# Reading mutations in a nanobody against an arsenate reductase family protein

The target, a bacterial arsenate reductase family protein: MQFYGYKNCSSCKSAEKFLTQKKIPYAFIDVTSTPPSAKELTRFHKISGLELKKFLNTSGEVYREMGLKDKLSSMSEAEIIKLLASNGRLIKRPLIASDDQITLGFKEEHMKVWTTK

The starting nanobody, with residues numbered sequentially along each chain: QVQLVESGGGSVQAGGSLRLSCAASGYTDRIRLMGWFRQAPGKEREGVAALFTRSGTTYYADSVKGRFTVSLDNAKNTVYLQMNSLKPEDTALYYCAAVVALYDTPEGIVVFRYWGQGTQVTVSA

All structures and outcomes here are computed predictions, not measurements.

## Trial 1

How would binding shift if the binder took on p.Phe52Gln? It would probably stay about the same, so the starting design remains the baseline.

In CDR2, Phe52 rests against the target's His45 and Gly49, whereas glutamine finds no lasting partner. The aromatic contact seems to contribute little here.

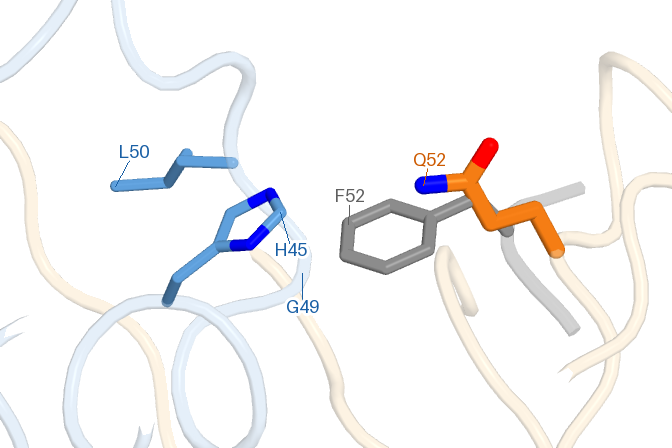
The site of p.Phe52Gln near target His45 and Gly49, with the old side chain gray, the new one orange and target residues blue. The close-ups each come from a single predicted structure, whose polar contacts are dashed; the text goes by what most predictions agree on, which may be fewer bonds.

## Trial 2

Does p.Val99Asn favour or disfavour binding? It is predicted to disfavour binding strongly and is dropped.

Val99, in CDR3, lies against the target's Ile47 and Ser48. Asparagine is similar in size but polar, and may be costly to bury there. The variant cannot be placed reliably on the target, so that explanation is tentative.

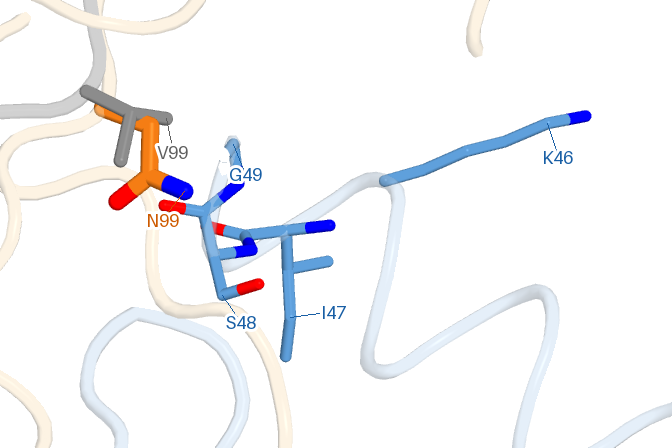
The p.Val99Asn variant laid onto the baseline's pose, near target Ile47 and Ser48.

## Trial 3

If only variants that improve binding are worth making, does p.Leu33Ile+p.Phe52His qualify? It does: predicted binding goes up, and this becomes the baseline.

In CDR1, Leu33 touches the target's Lys46 and Gly49, while isoleucine keeps only Gly49. His52 merely grazes Gly49 and gives up the target's His45. Binder Val99 also loses target Ile47, and binder Glu107 loses target Phe106 and Lys107. These losses do not explain the gain, and neither mutation can take the credit alone.

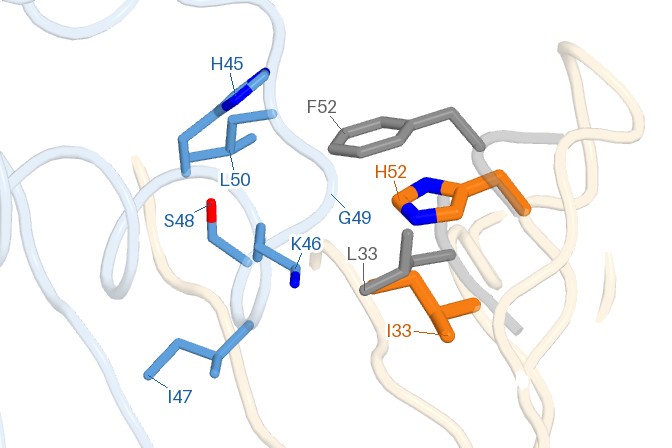
The sites of p.Leu33Ile+p.Phe52His beside target His45, Lys46 and Gly49.

## Trial 4

What does p.Phe112Lys do to the bound state? The model finds it stabilised, and the mutation joins the baseline.

Both side chains at this CDR3 position lean on the target's Gln101. Lysine can pack through its long carbon stem while leaving its charge in water. It may also suit the neighbouring target Asp100, although no salt bridge appears.

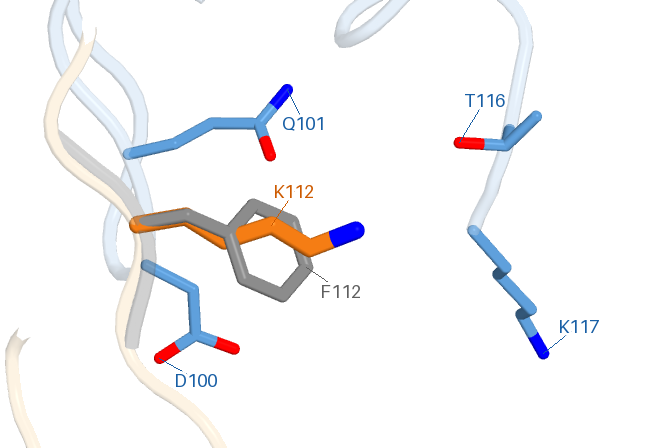
The site of p.Phe112Lys near target Asp100 and Gln101.

## Trial 5

If p.Lys112Glu were made, would binding suffer? Yes, it is expected to, so lysine stays.

Glutamate still meets the target's Gln101. With the contact preserved and the charge reversed, repulsion from the target's Asp100 is a plausible cause, consistent with lysine's advantage over neutral phenylalanine.

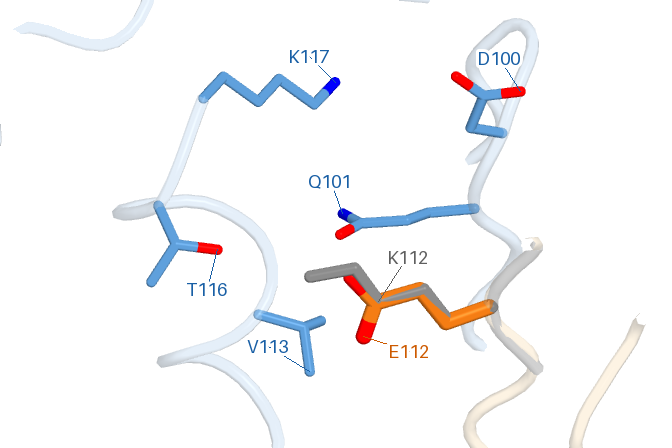
The site of p.Lys112Glu near target Asp100 and Gln101.

## Trial 6

Which way would p.Val110Phe+p.Lys112Arg move binding? It is predicted to weaken sharply, and neither mutation is kept.

In CDR3, Phe110 meets the same target residues as valine: Thr103, His110 and Val113. Arg112 adds hydrogen bonds to the target's Gln101, Thr116 and Val113 backbone, and binder Glu107 regains its earlier contacts. The richer interface does not account for the decline. Phenylalanine may crowd a site sized for valine, but the two effects cannot be separated.

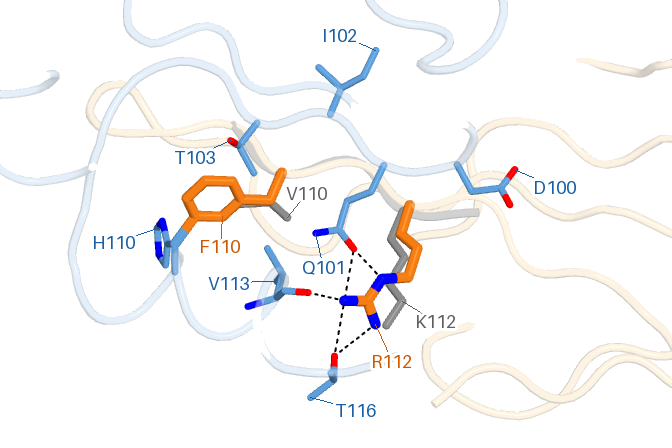
The sites of p.Val110Phe+p.Lys112Arg among target Gln101, Thr103, His110, Val113 and Thr116.

## Trial 7

Does p.Asp104Ala work for or against binding? Against it, by prediction, so aspartate stays.

Asp104, in CDR3, forms a salt bridge with the target's Lys54. Alanine has neither the charge nor the reach to replace it. Binder Glu107 gains a backbone hydrogen bond to target Phe106, which apparently does not make up for the lost ion pair.

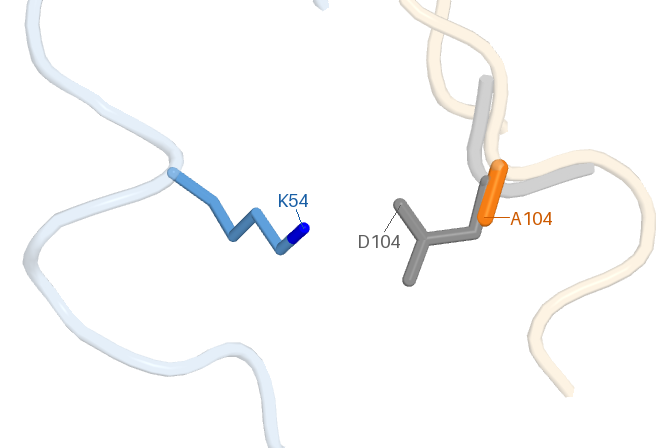
The site of p.Asp104Ala opposite target Lys54.

## Trial 8

On a budget reserved for better binders, would p.Ile33Trp earn a place? It would not, since computed binding falls. The baseline stands.

Ile33 sits against the target's Gly49, while the much larger tryptophan only brushes it. The indole ring finds no new partner and may be awkward to fit so close to the target's backbone.

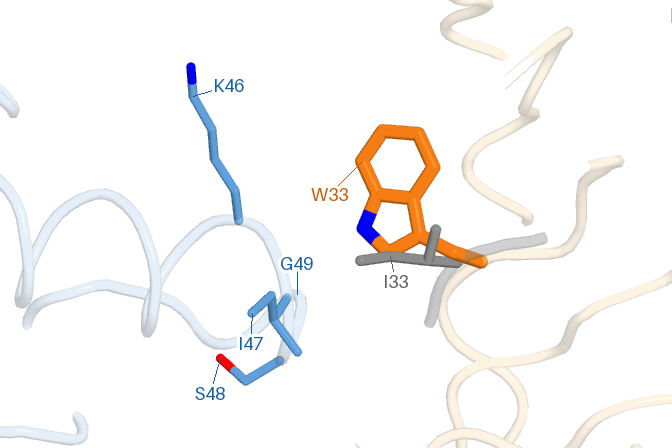
The site of p.Ile33Trp near target Lys46 and Gly49.

## Trial 9

How would you describe the effect of p.Val110Gln on the bound state? It is greatly destabilised in the model, and valine is retained.

Glutamine hydrogen-bonds to the target's Thr103 and still touches Val113, but loses the target's His110. Binder Glu107 and Lys112 also gain hydrogen bonds. This single mutation suggests that compact, nonpolar packing at position 110 is worth more than those polar additions, which must compete with water.

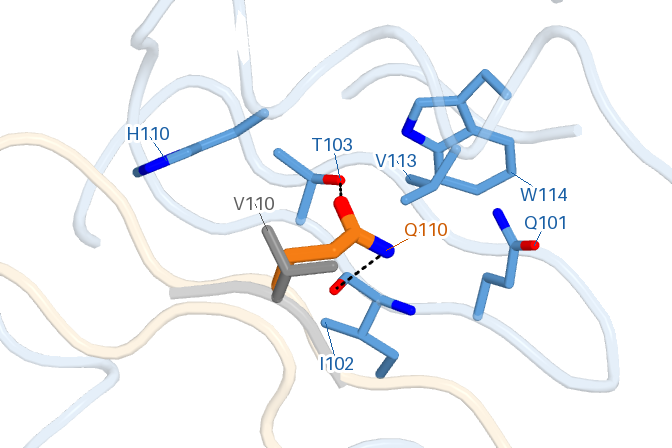
The site of p.Val110Gln among target Thr103, His110 and Val113.

## Trial 10

Would binding suffer with p.Ile33Ala? No, it is predicted to improve, and alanine enters the baseline.

Alanine has only slight contact with the target's Gly49, but its neighbours engage. Binder Arg32 now rests on Gly49, and His52 packs against the target's His45 and hydrogen-bonds to its backbone, although framework Trp115 loses a hydrogen bond to target Asp100. A small residue probably lets the loops settle closer, which also fits tryptophan's poorer showing.

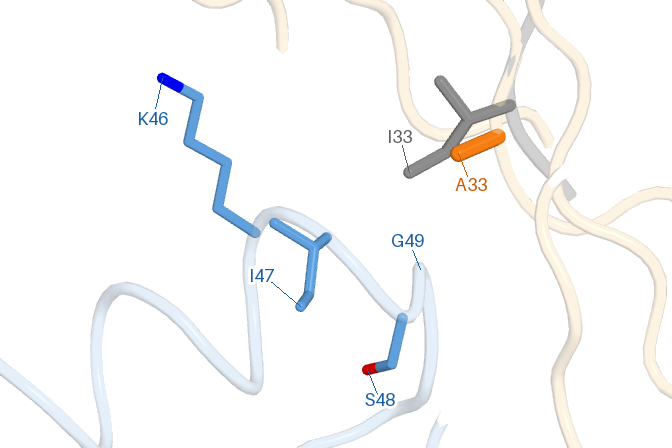
The site of p.Ile33Ala near target Lys46 and Gly49.

## Trial 11

How would binding respond to p.Ile109Val? It would probably not shift, so the baseline keeps isoleucine.

One carbon shorter, valine at this CDR3 position loses touch with the target's Lys54. It preserves the packing on target Leu50 and Leu104 and the backbone hydrogen bond to Leu104, which appear to be the contacts that matter.

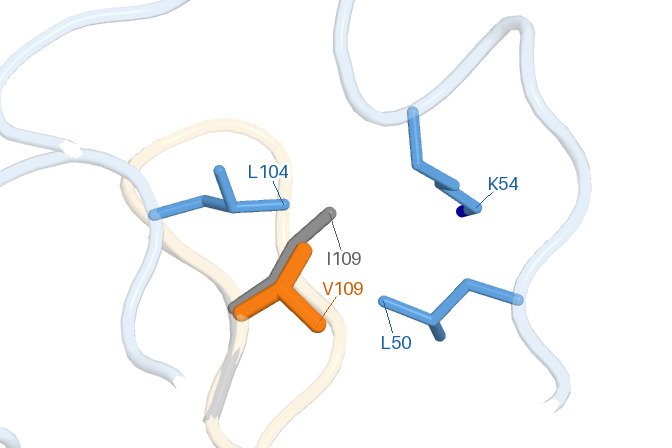
The site of p.Ile109Val beside target Leu50, Lys54 and Leu104.

## Trial 12

Is p.Arg32Trp+p.Leu102Tyr favourable or unfavourable for binding? The prediction is strongly unfavourable, and both mutations are discarded.

In CDR1, Trp32 gives up arginine's contact with the target's Gly49. In CDR3, Tyr102 loses leucine's faint contact with target Val113. Binder His52 also loses its hydrogen bonds to the backbone of target His45 and Lys46, while Trp115 recovers its bond to Asp100. The added bulk may unsettle the loops, though either mutation could be responsible.

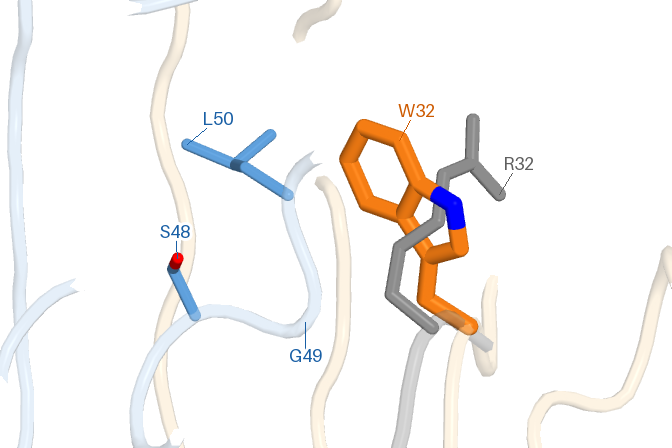
The site of p.Arg32Trp near target Ser48, Gly49 and Leu50.

## Trial 13

If you could pay only for improvements, would p.Val99Tyr make the cut? No, modelled binding declines, and valine stays.

Tyrosine trades valine's contact with the target's Ser48 for one with Ile47, and binder Arg113 loses its salt bridge to target Asp100. The ring may disturb the surrounding CDR3. Taken with asparagine, this points to a need for a side chain both small and nonpolar.

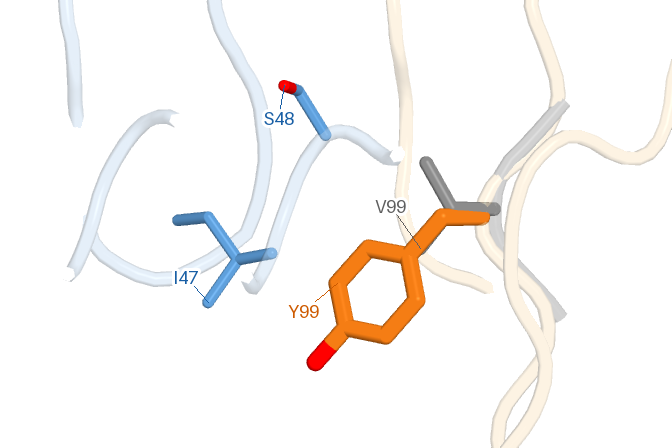
The site of p.Val99Tyr beside target Ile47 and Ser48.

## Trial 14

How does the bound state fare with p.His52Arg? It is computed to be much less stable, so histidine remains.

His52 hydrogen-bonds to the backbone of the target's His45 and Lys46 and packs against both, as well as Gly49. Arginine bonds to His45 and Gly49 but abandons Lys46, while binder Trp115 gains contact with target Asp100. A long, positive side chain may fit poorly beside Lys46, where the uncharged phenylalanine and glutamine performed alike on the starting design.

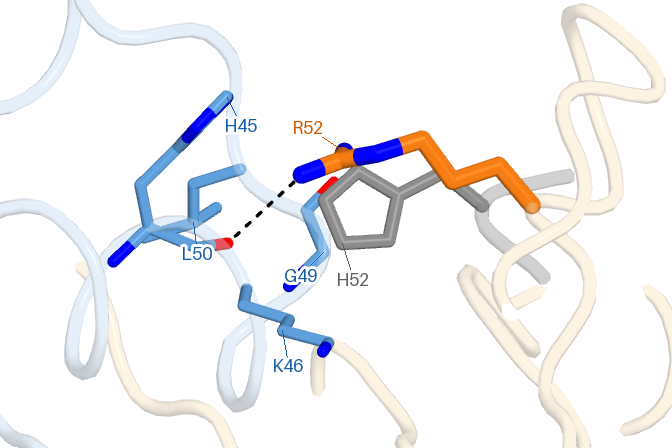
The site of p.His52Arg near target His45, Lys46 and Gly49.

## Trial 15

Would p.Val99Pro+p.Lys112Arg cost any binding? Yes, a loss is predicted, and the baseline is unchanged.

Proline touches the target's Ile47 as well as Ser48, and Arg112 again hydrogen-bonds to target Gln101, Thr116 and the Val113 backbone. Binder Glu107 regains its contacts, but His52 exchanges its backbone bonds to target His45 and Lys46 for one to Gly49. Proline may distort the base of CDR3. However, arginine is never tested alone at position 112, so the cause stays unresolved.

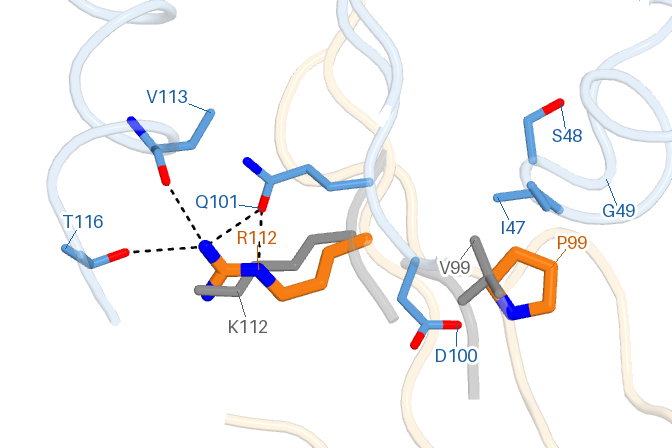
The sites of p.Val99Pro+p.Lys112Arg near target Ile47, Ser48, Gln101, Val113 and Thr116.

## Trial 16

What would happen to binding with p.Tyr103Phe? It is expected to hold steady, and tyrosine is kept.

In CDR3, Tyr103 hydrogen-bonds to the target's Glu109 and packs against Glu109 and His110. Phenylalanine preserves the packing without the hydroxyl, suggesting that this hydrogen bond adds little.

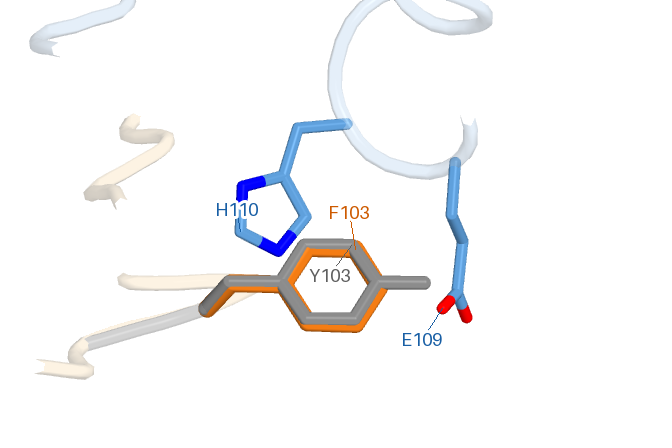
The site of p.Tyr103Phe beside target Glu109 and His110.

## What this target wants

The best design comes from trial 10 and carries p.Leu33Ala+p.Phe52His+p.Phe112Lys. Its interface is confidently modelled, and its predicted binding is far better than the starting design's.

Its sequence: QVQLVESGGGSVQAGGSLRLSCAASGYTDRIRAMGWFRQAPGKEREGVAALHTRSGTTYYADSVKGRFTVSLDNAKNTVYLQMNSLKPEDTALYYCAAVVALYDTPEGIVVKRYWGQGTQVTVSA

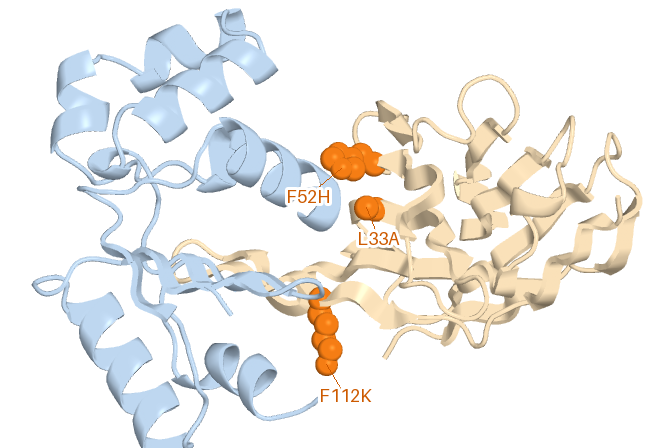
The final complex, with the target pale blue, the binder pale orange and side chains that differ from the start as orange spheres.

The predictions favour a CDR3 that runs along the target's strand, with binder Ile109, Val111 and Arg113 making backbone hydrogen bonds to target Leu104, Ile102 and Asp100, respectively. Binder positions 99 and 110 do best with compact, nonpolar valine, while 109 accepts isoleucine or valine and 103 accepts tyrosine or phenylalanine.

They also favour complementary charges on the binder: Asp104 opposite target Lys54, and lysine at 112 near target Asp100, with which the untested Arg113 forms a salt bridge. Around the target's His45 to Gly49, they prefer a small residue at binder position 33 alongside His52, which can reach the target's backbone.

The changes to avoid, by these predictions, are bulk at binder positions 33 and 99, polar amides at 99 and 110, arginine at 52, negative charge at 112 and loss of the acid at 104. Extra hydrogen bonds alone are a poor guide to a better design.